Tuning a minibinder against a clostridial domain of unknown function

A proline flanked by methionines sits where a target strand runs into a loop, beside a stretch of hydrophobic helical surface. This site belongs to a clostridial domain of unknown function (DUF), described from an E. rectale gene.

Target sequence: MHKYLRAIGFSQIKELDDQDRLLHDVLSHYDFKKVIENEDHQLFAEISREYAPNAGITVCGHYDEDNLFHMEYYYPHFWGSQVTTYEQVTVERHIATESYAAACDDMRVGTTLIFYLNNASEYLSLKESGVFKEVQASVTLAALADSGSILMPVRKEKKPVTENPEKTEHRNSLVNAAQNGDQKAIESLTMEDIDAYTTLTNRVKHEDIYTIVDSYFMPYGMECDLYSILGDITSVEKNVNAVTDEEIWQMSILCNDVPMDVCINAKDLFGEPAVGRRFKGSVWLQGRVDI

Starting binder, an 84-residue design with three helices: LPLVDRSKDLLYEFYRESKDYEKDPEIRAIKQQFQNVFILVQAARRKILKTGGAEQAKYIRILGKLVGRQQELLDELREVIRRR

The proline is the target's Pro219. Throughout, residues numbered above 100 belong to the target, and all others to the binder. Every structure here, and every gain, loss or lack of change, is a computational estimate rather than a measurement. Each mutant is compared with the parent sequence, meaning the best design up to that point.

Problem: What does Phe34Ala + Lys58Arg + Lys65Arg do to the starting binder?

Solution: The combination is predicted to be neutral, so the parent stays. Position 34 in helix 2 has no steady target contact with either side chain. In helix 3, position 58 still only grazes Asp193, while Arg65 keeps the lysine's packing on Tyr197 and adds Ile194. Both swaps preserve a long, positive side chain, which may explain the lack of change.

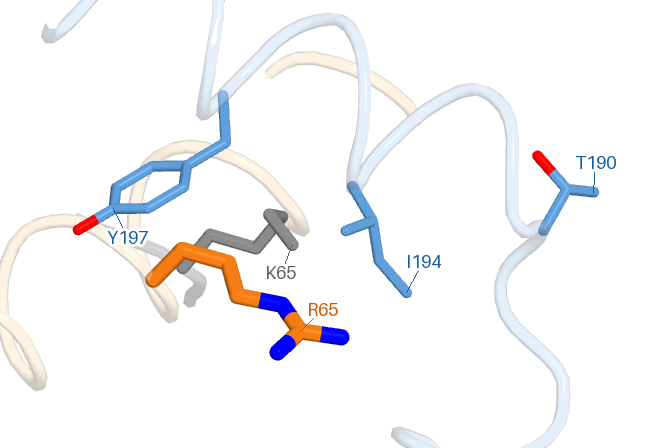
Lys65Arg near Thr190, Ile194 and Tyr197, with the old side chain gray, the new one orange and target residues blue. The close-ups each come from a single predicted structure, whose polar contacts are dashed; the text goes by what most predictions agree on, which may be fewer bonds.

Problem: What happens when Leu40Gly removes a side chain from helix 2?

Solution: Predicted binding is about the same, and the mutation is not kept. Leu40 packs against Leu200, Val204 and Ile209, whereas glycine merely brushes Thr201. Contacts gained elsewhere, including a salt bridge from Lys8 to Asp105, may offset the lost hydrophobic packing.

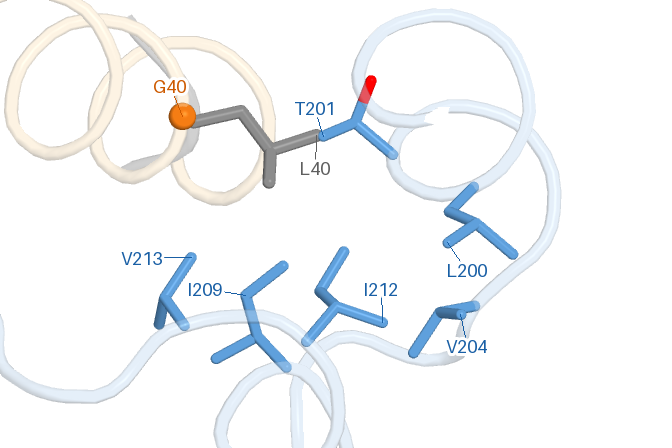
Leu40Gly with target Leu200, Thr201, Val204 and Ile209.

Problem: How does Lys8Met + Arg16Ala + Arg61Leu fare?

Solution: The calculation has no real preference, leaving the parent in place. In helix 1, Met8 rests on Thr111 as lysine does, and Ala16 packs on Met222, which arginine hardly reaches. In helix 3, Leu61 trades the salt bridge with Asp193 for packing on Thr190, so that charge pair seems dispensable in this combination.

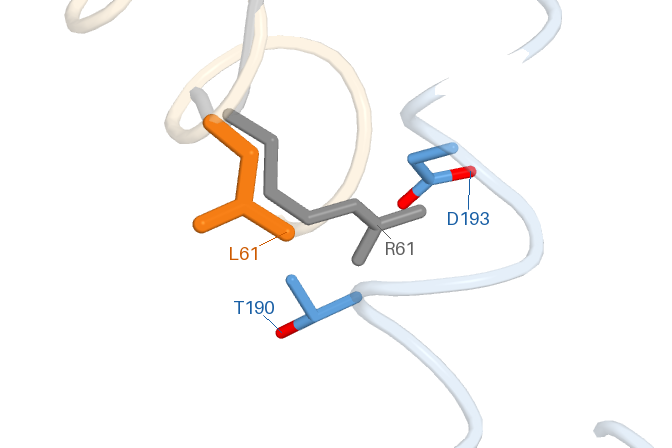
Arg61Leu near Thr190 and Asp193, with the old binder laid onto the new pose.

Problem: What is the effect of a large ring in helix 3, from Ile62Trp?

Solution: This mutant is expected to bind much like the parent and is set aside. Isoleucine only skims Leu200, while tryptophan lies against both Leu200 and Tyr197. The ring suits these hydrophobic neighbors, but added contact need not mean a predicted gain.

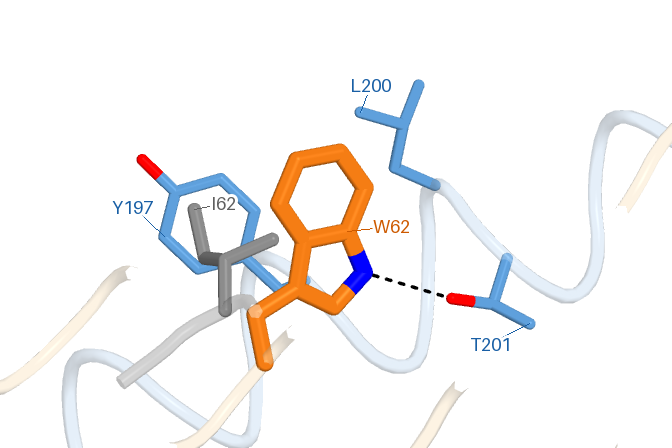
Ile62Trp beside target Tyr197, Leu200 and Thr201.

Problem: What does Leu40Asp do in helix 2?

Solution: It is predicted to destabilize the complex severely and is rejected. Leucine's packing gives way to glancing contacts with Leu200, Thr201, Arg203, Ile209 and Val213. Since glycine is tolerated, losing leucine is an unlikely explanation. More probably, the carboxylate pays to shed water among hydrophobic residues, with no salt bridge in return.

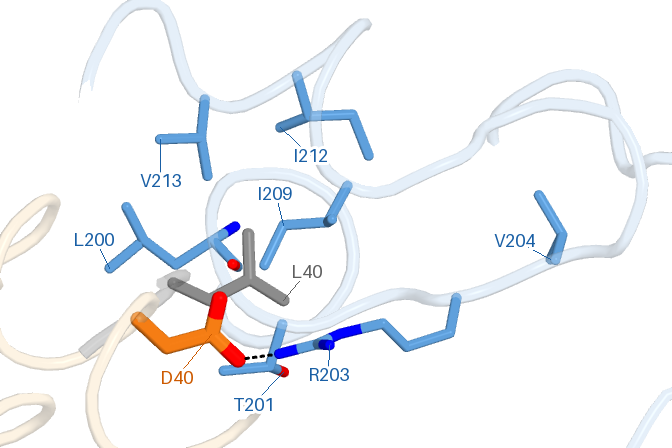
Leu40Asp among target Leu200, Arg203, Val204, Ile209 and Val213.

Problem: What follows from Lys8Glu + Leu40Arg + Glu55Val, one mutation in each helix?

Solution: The set is strongly disfavored by the calculation and is dropped. No reliable pose emerges, so the new contacts are unknown. In the parent, Lys8 lies on Thr111, Leu40 meets the hydrophobic patch, and Glu55 makes no lasting contact. Arginine may bring another unwelcome charge to that patch, and Glu8 might repel Asp105, but neither effect is isolated.

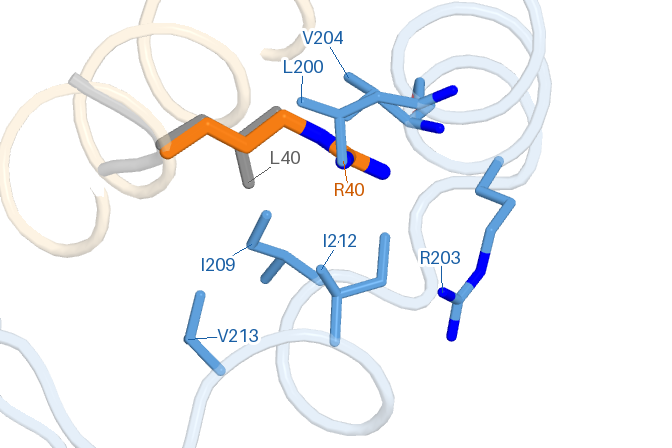
Leu40Arg near Leu200, Val204 and Ile209, with the mutant laid onto the parent's pose.

Problem: How does the binder respond to Tyr12Arg + Arg46Ile + Ile60Pro?

Solution: Predicted binding is far weaker, and the parent stands. In helix 1, Tyr12's packing on Pro219 is replaced by a faint touch of arginine on Met222. In helix 2, Ile46 packs on Arg108 and Asn256 but cannot make arginine's hydrogen bond to Asn256. Position 60 stays clear of the target, though proline could disrupt helix 3. Any of these may contribute.

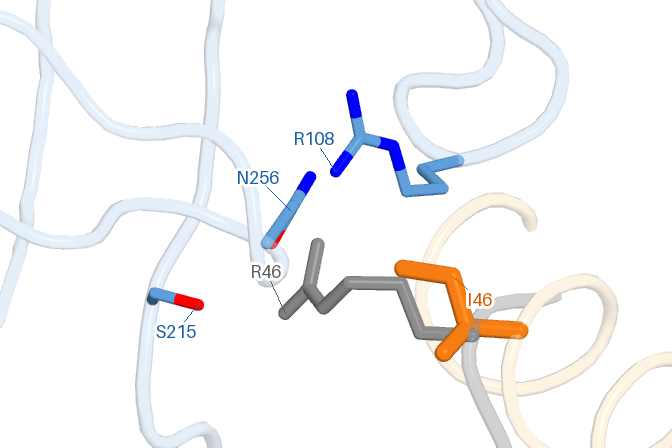
Arg46Ile with target Arg108, Ser215 and Asn256.

Problem: What changes when Phe38Leu replaces a ring in helix 2?

Solution: The predicted effect is neutral, so phenylalanine remains. Phe38 covers Met218 and Pro219, while the smaller leucine holds only Met218. Lys8 gains a salt bridge with Asp105, and Tyr12 reaches Met222. An aliphatic side chain appears sufficient here.

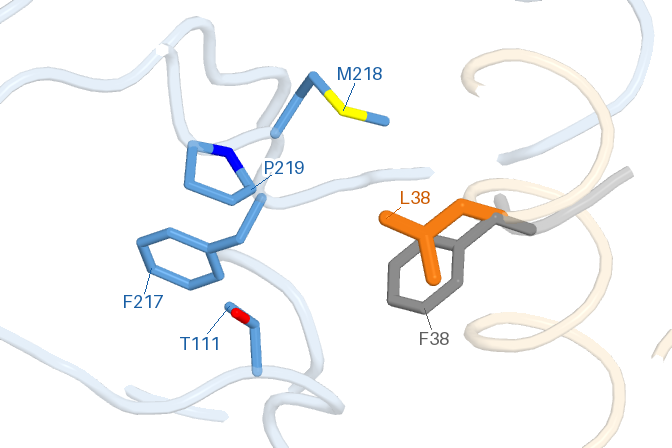
Phe38Leu beside target Thr111, Phe217, Met218 and Pro219.

Problem: How does Ile60Thr, in helix 3, compare with the parent?

Solution: It is expected to be an equally good binder, near enough, and is not adopted. Neither side chain engages the target steadily, which probably explains the tolerance for a polar group. Threonine keeps its backbone NH, so this does not settle the earlier proline's role.

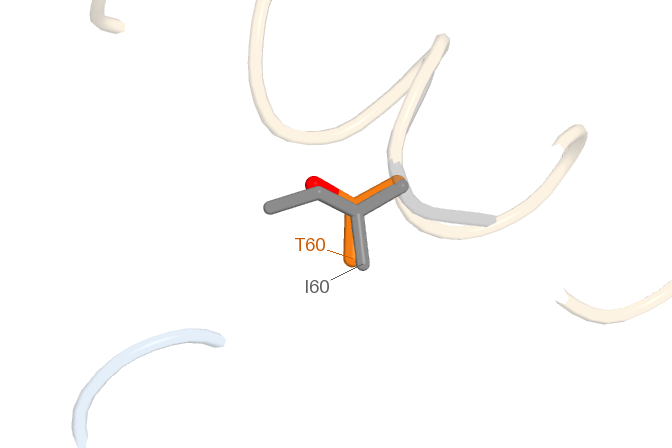
Ile60Thr, with the old binder laid onto the new pose and no target residue close enough to draw.

Problem: What does Tyr15Val + Asn36Leu + Arg45Tyr do across helices 1 and 2?

Solution: The trio is predicted to be highly deleterious and is discarded. Tyr15 lies along Pro219, Tyr220, Gly221 and Met222 and hydrogen bonds to the Pro219 backbone, whereas valine reaches only Gly221. Leu36 retains Val204 but exchanges Ile209 for Leu200. Tyr45 stays on Gly110 without arginine's hydrogen bond to the Met107 backbone, and the pose shifts. Uncovering the proline loop is a plausible cause, though not a separable one.

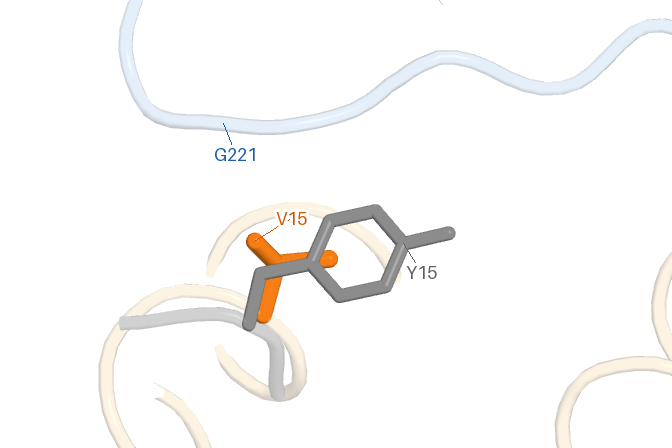
Tyr15Val near Gly221, with the old binder laid onto the new pose.

Problem: How does the helix 2 mutation Leu40Phe turn out?

Solution: Predicted binding is essentially unchanged, and leucine stays. The binder shifts, and the ring settles against Tyr197, Ile209, Ile212 and Val213, leaving Leu200 and Val204. With glycine, leucine and phenylalanine all accepted, this patch seems more sensitive to charge than to size.

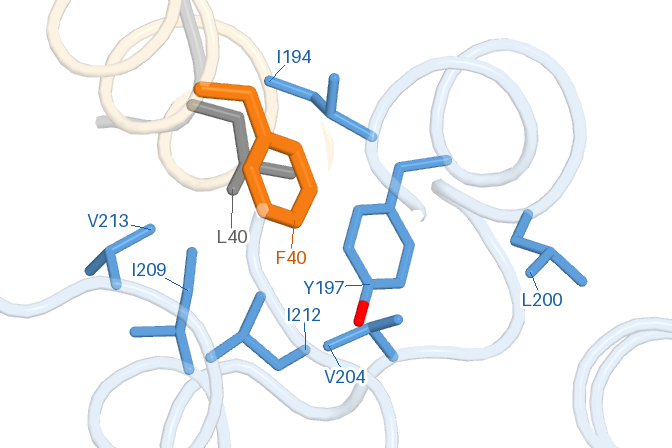
Leu40Phe among target Tyr197, Leu200, Ile209, Ile212 and Val213.

Problem: What does Lys58Arg do on its own?

Solution: The calculation rates it level with the parent, which is retained. Lysine makes only fleeting contact with Asp193 from helix 3, and arginine makes no steady contact. A nearby opposite charge does not guarantee a salt bridge.

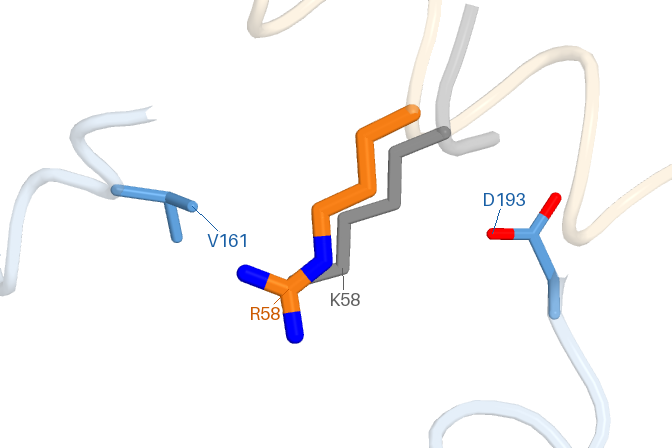
Lys58Arg with target Val161 and Asp193.

Problem: What comes of enlarging a helix 3 side chain with Ala54Tyr?

Solution: The mutation is predicted to be neutral and is left behind. Alanine has no steady partner, and tyrosine just grazes Leu189 and Asp193. The position probably lies too far out on the rim for a ring to bury much surface.

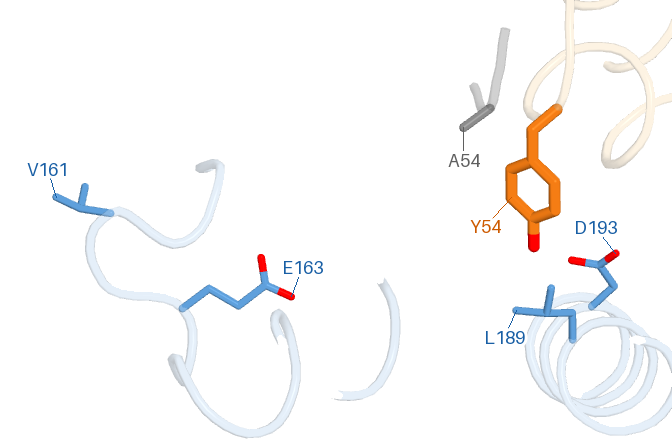
Ala54Tyr near target Val161, Glu163, Leu189 and Asp193.

Problem: What happens when Leu11Glu puts a charge in helix 1?

Solution: It is predicted to stabilize the complex, and this mutant becomes the parent sequence. Leu11 packs on Pro219, while glutamate only brushes Met222. Tyr12 gains packing on Met222, but Tyr15 loses its packing and hydrogen bond with Pro219. These contacts do not explain the improvement.

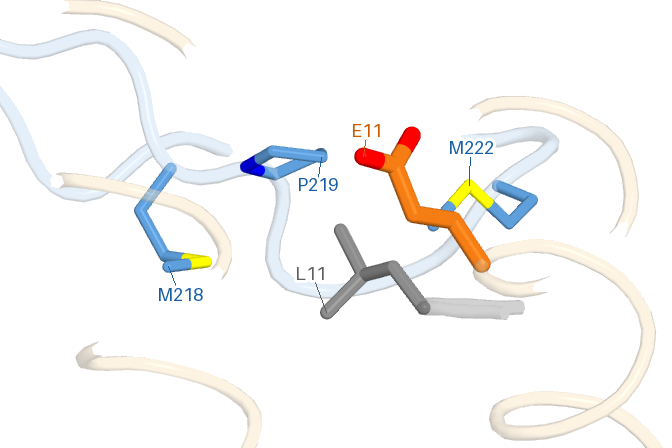
Leu11Glu beside target Met218, Pro219 and Met222.

Problem: How does the new parent take Phe38Met + Gln42Lys + Arg46Ile, all in helix 2?

Solution: The result is expected to be a much weaker binder and is not carried forward. Its pose is too uncertain to interpret. In the parent, Phe38 packs on Met218 and Pro219, Gln42 hydrogen bonds to the Phe217 backbone and Asn256, and Arg46 also bonds to Asn256. Lysine cannot accept hydrogen bonds as glutamine can, and isoleucine's side chain forms none, so this polar network may be lost. Arg46Ile appears in two strongly disfavored mutants, but never alone.

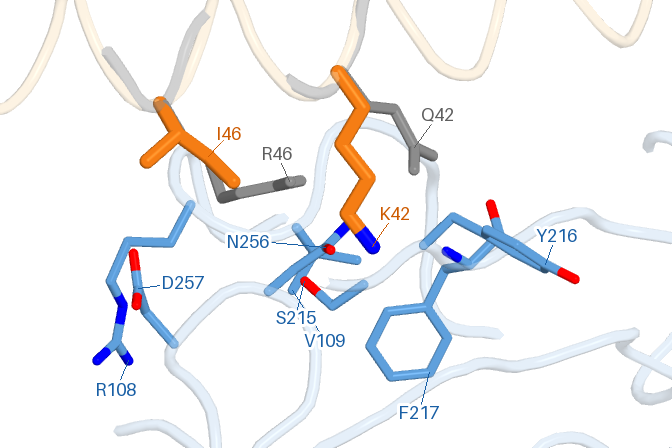
Gln42Lys + Arg46Ile near Phe217, Asn256 and Asp257, with the mutant laid onto the parent's pose.

Problem: What does Glu11Leu + Arg45Ile + Lys65Phe do to the same parent?

Solution: The combination is favored by the calculation and is kept. Restored Leu11 lightly touches Thr111, Met218 and Pro219. In helix 2, Ile45 packs on Met107, which arginine only grazes in this parent. In helix 3, Phe65 extends lysine's contact with Tyr197 to Asp193 and Ile194. Lys8 pairs with Asp105, and Tyr15 regains its hydrogen bond. Better hydrophobic matching at 45 and 65 is plausible, but no single mutation can be credited.

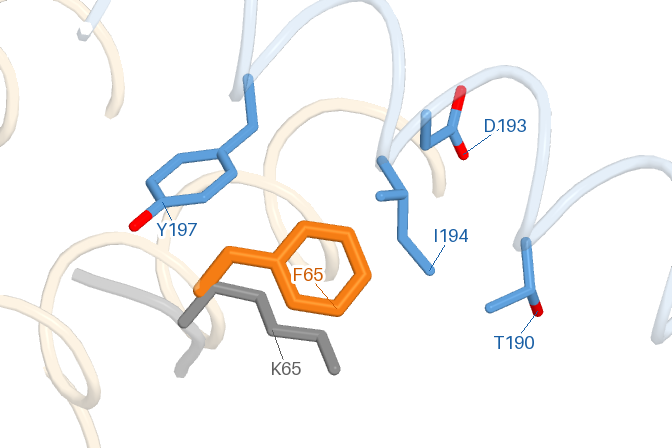
Lys65Phe with target Thr190, Asp193, Ile194 and Tyr197.

This last mutant is the best design overall, with a confidently modelled interface and stronger predicted binding than the start. Because position 11 reverts, its net change is Arg45Ile + Lys65Phe.

Final binder: LPLVDRSKDLLYEFYRESKDYEKDPEIRAIKQQFQNVFILVQAAIRKILKTGGAEQAKYIRILGFLVGRQQELLDELREVIRRR

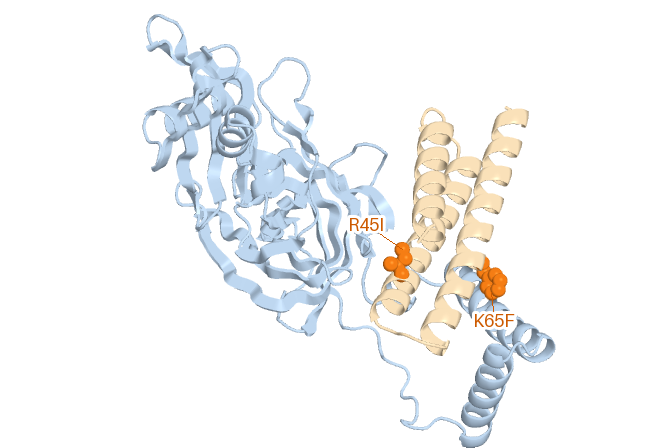
The final complex, with the target pale blue, the binder pale orange and side chains that differ from the start as orange spheres.

The predictions favor a binder that covers the target's proline loop and neighboring strands with rings: Tyr15 along Pro219 to Met222, Tyr12 on Met222, and Phe38, or a leucine, on Met218. Ile39 and an uncharged residue at 40 face the hydrophobic patch of Leu200, Val204, Ile209 and Val213. Hydrophobic side chains at 45 and 65, on Met107 and Tyr197, are favored as a pair.

Around this packing, the favored model keeps polar partners: Gln42 and Arg46 by Asn256, Arg46 and Lys50 by Asp257, and Lys8 by Asp105. The clearest thing to avoid is aspartate at 40, and probably any charge there. Shrinking Tyr15, replacing Gln42 or Arg46, and putting proline in helix 3 are suspect, though seen only in combinations. The single changes tried at 54, 58, 60 and 62 bring no predicted benefit.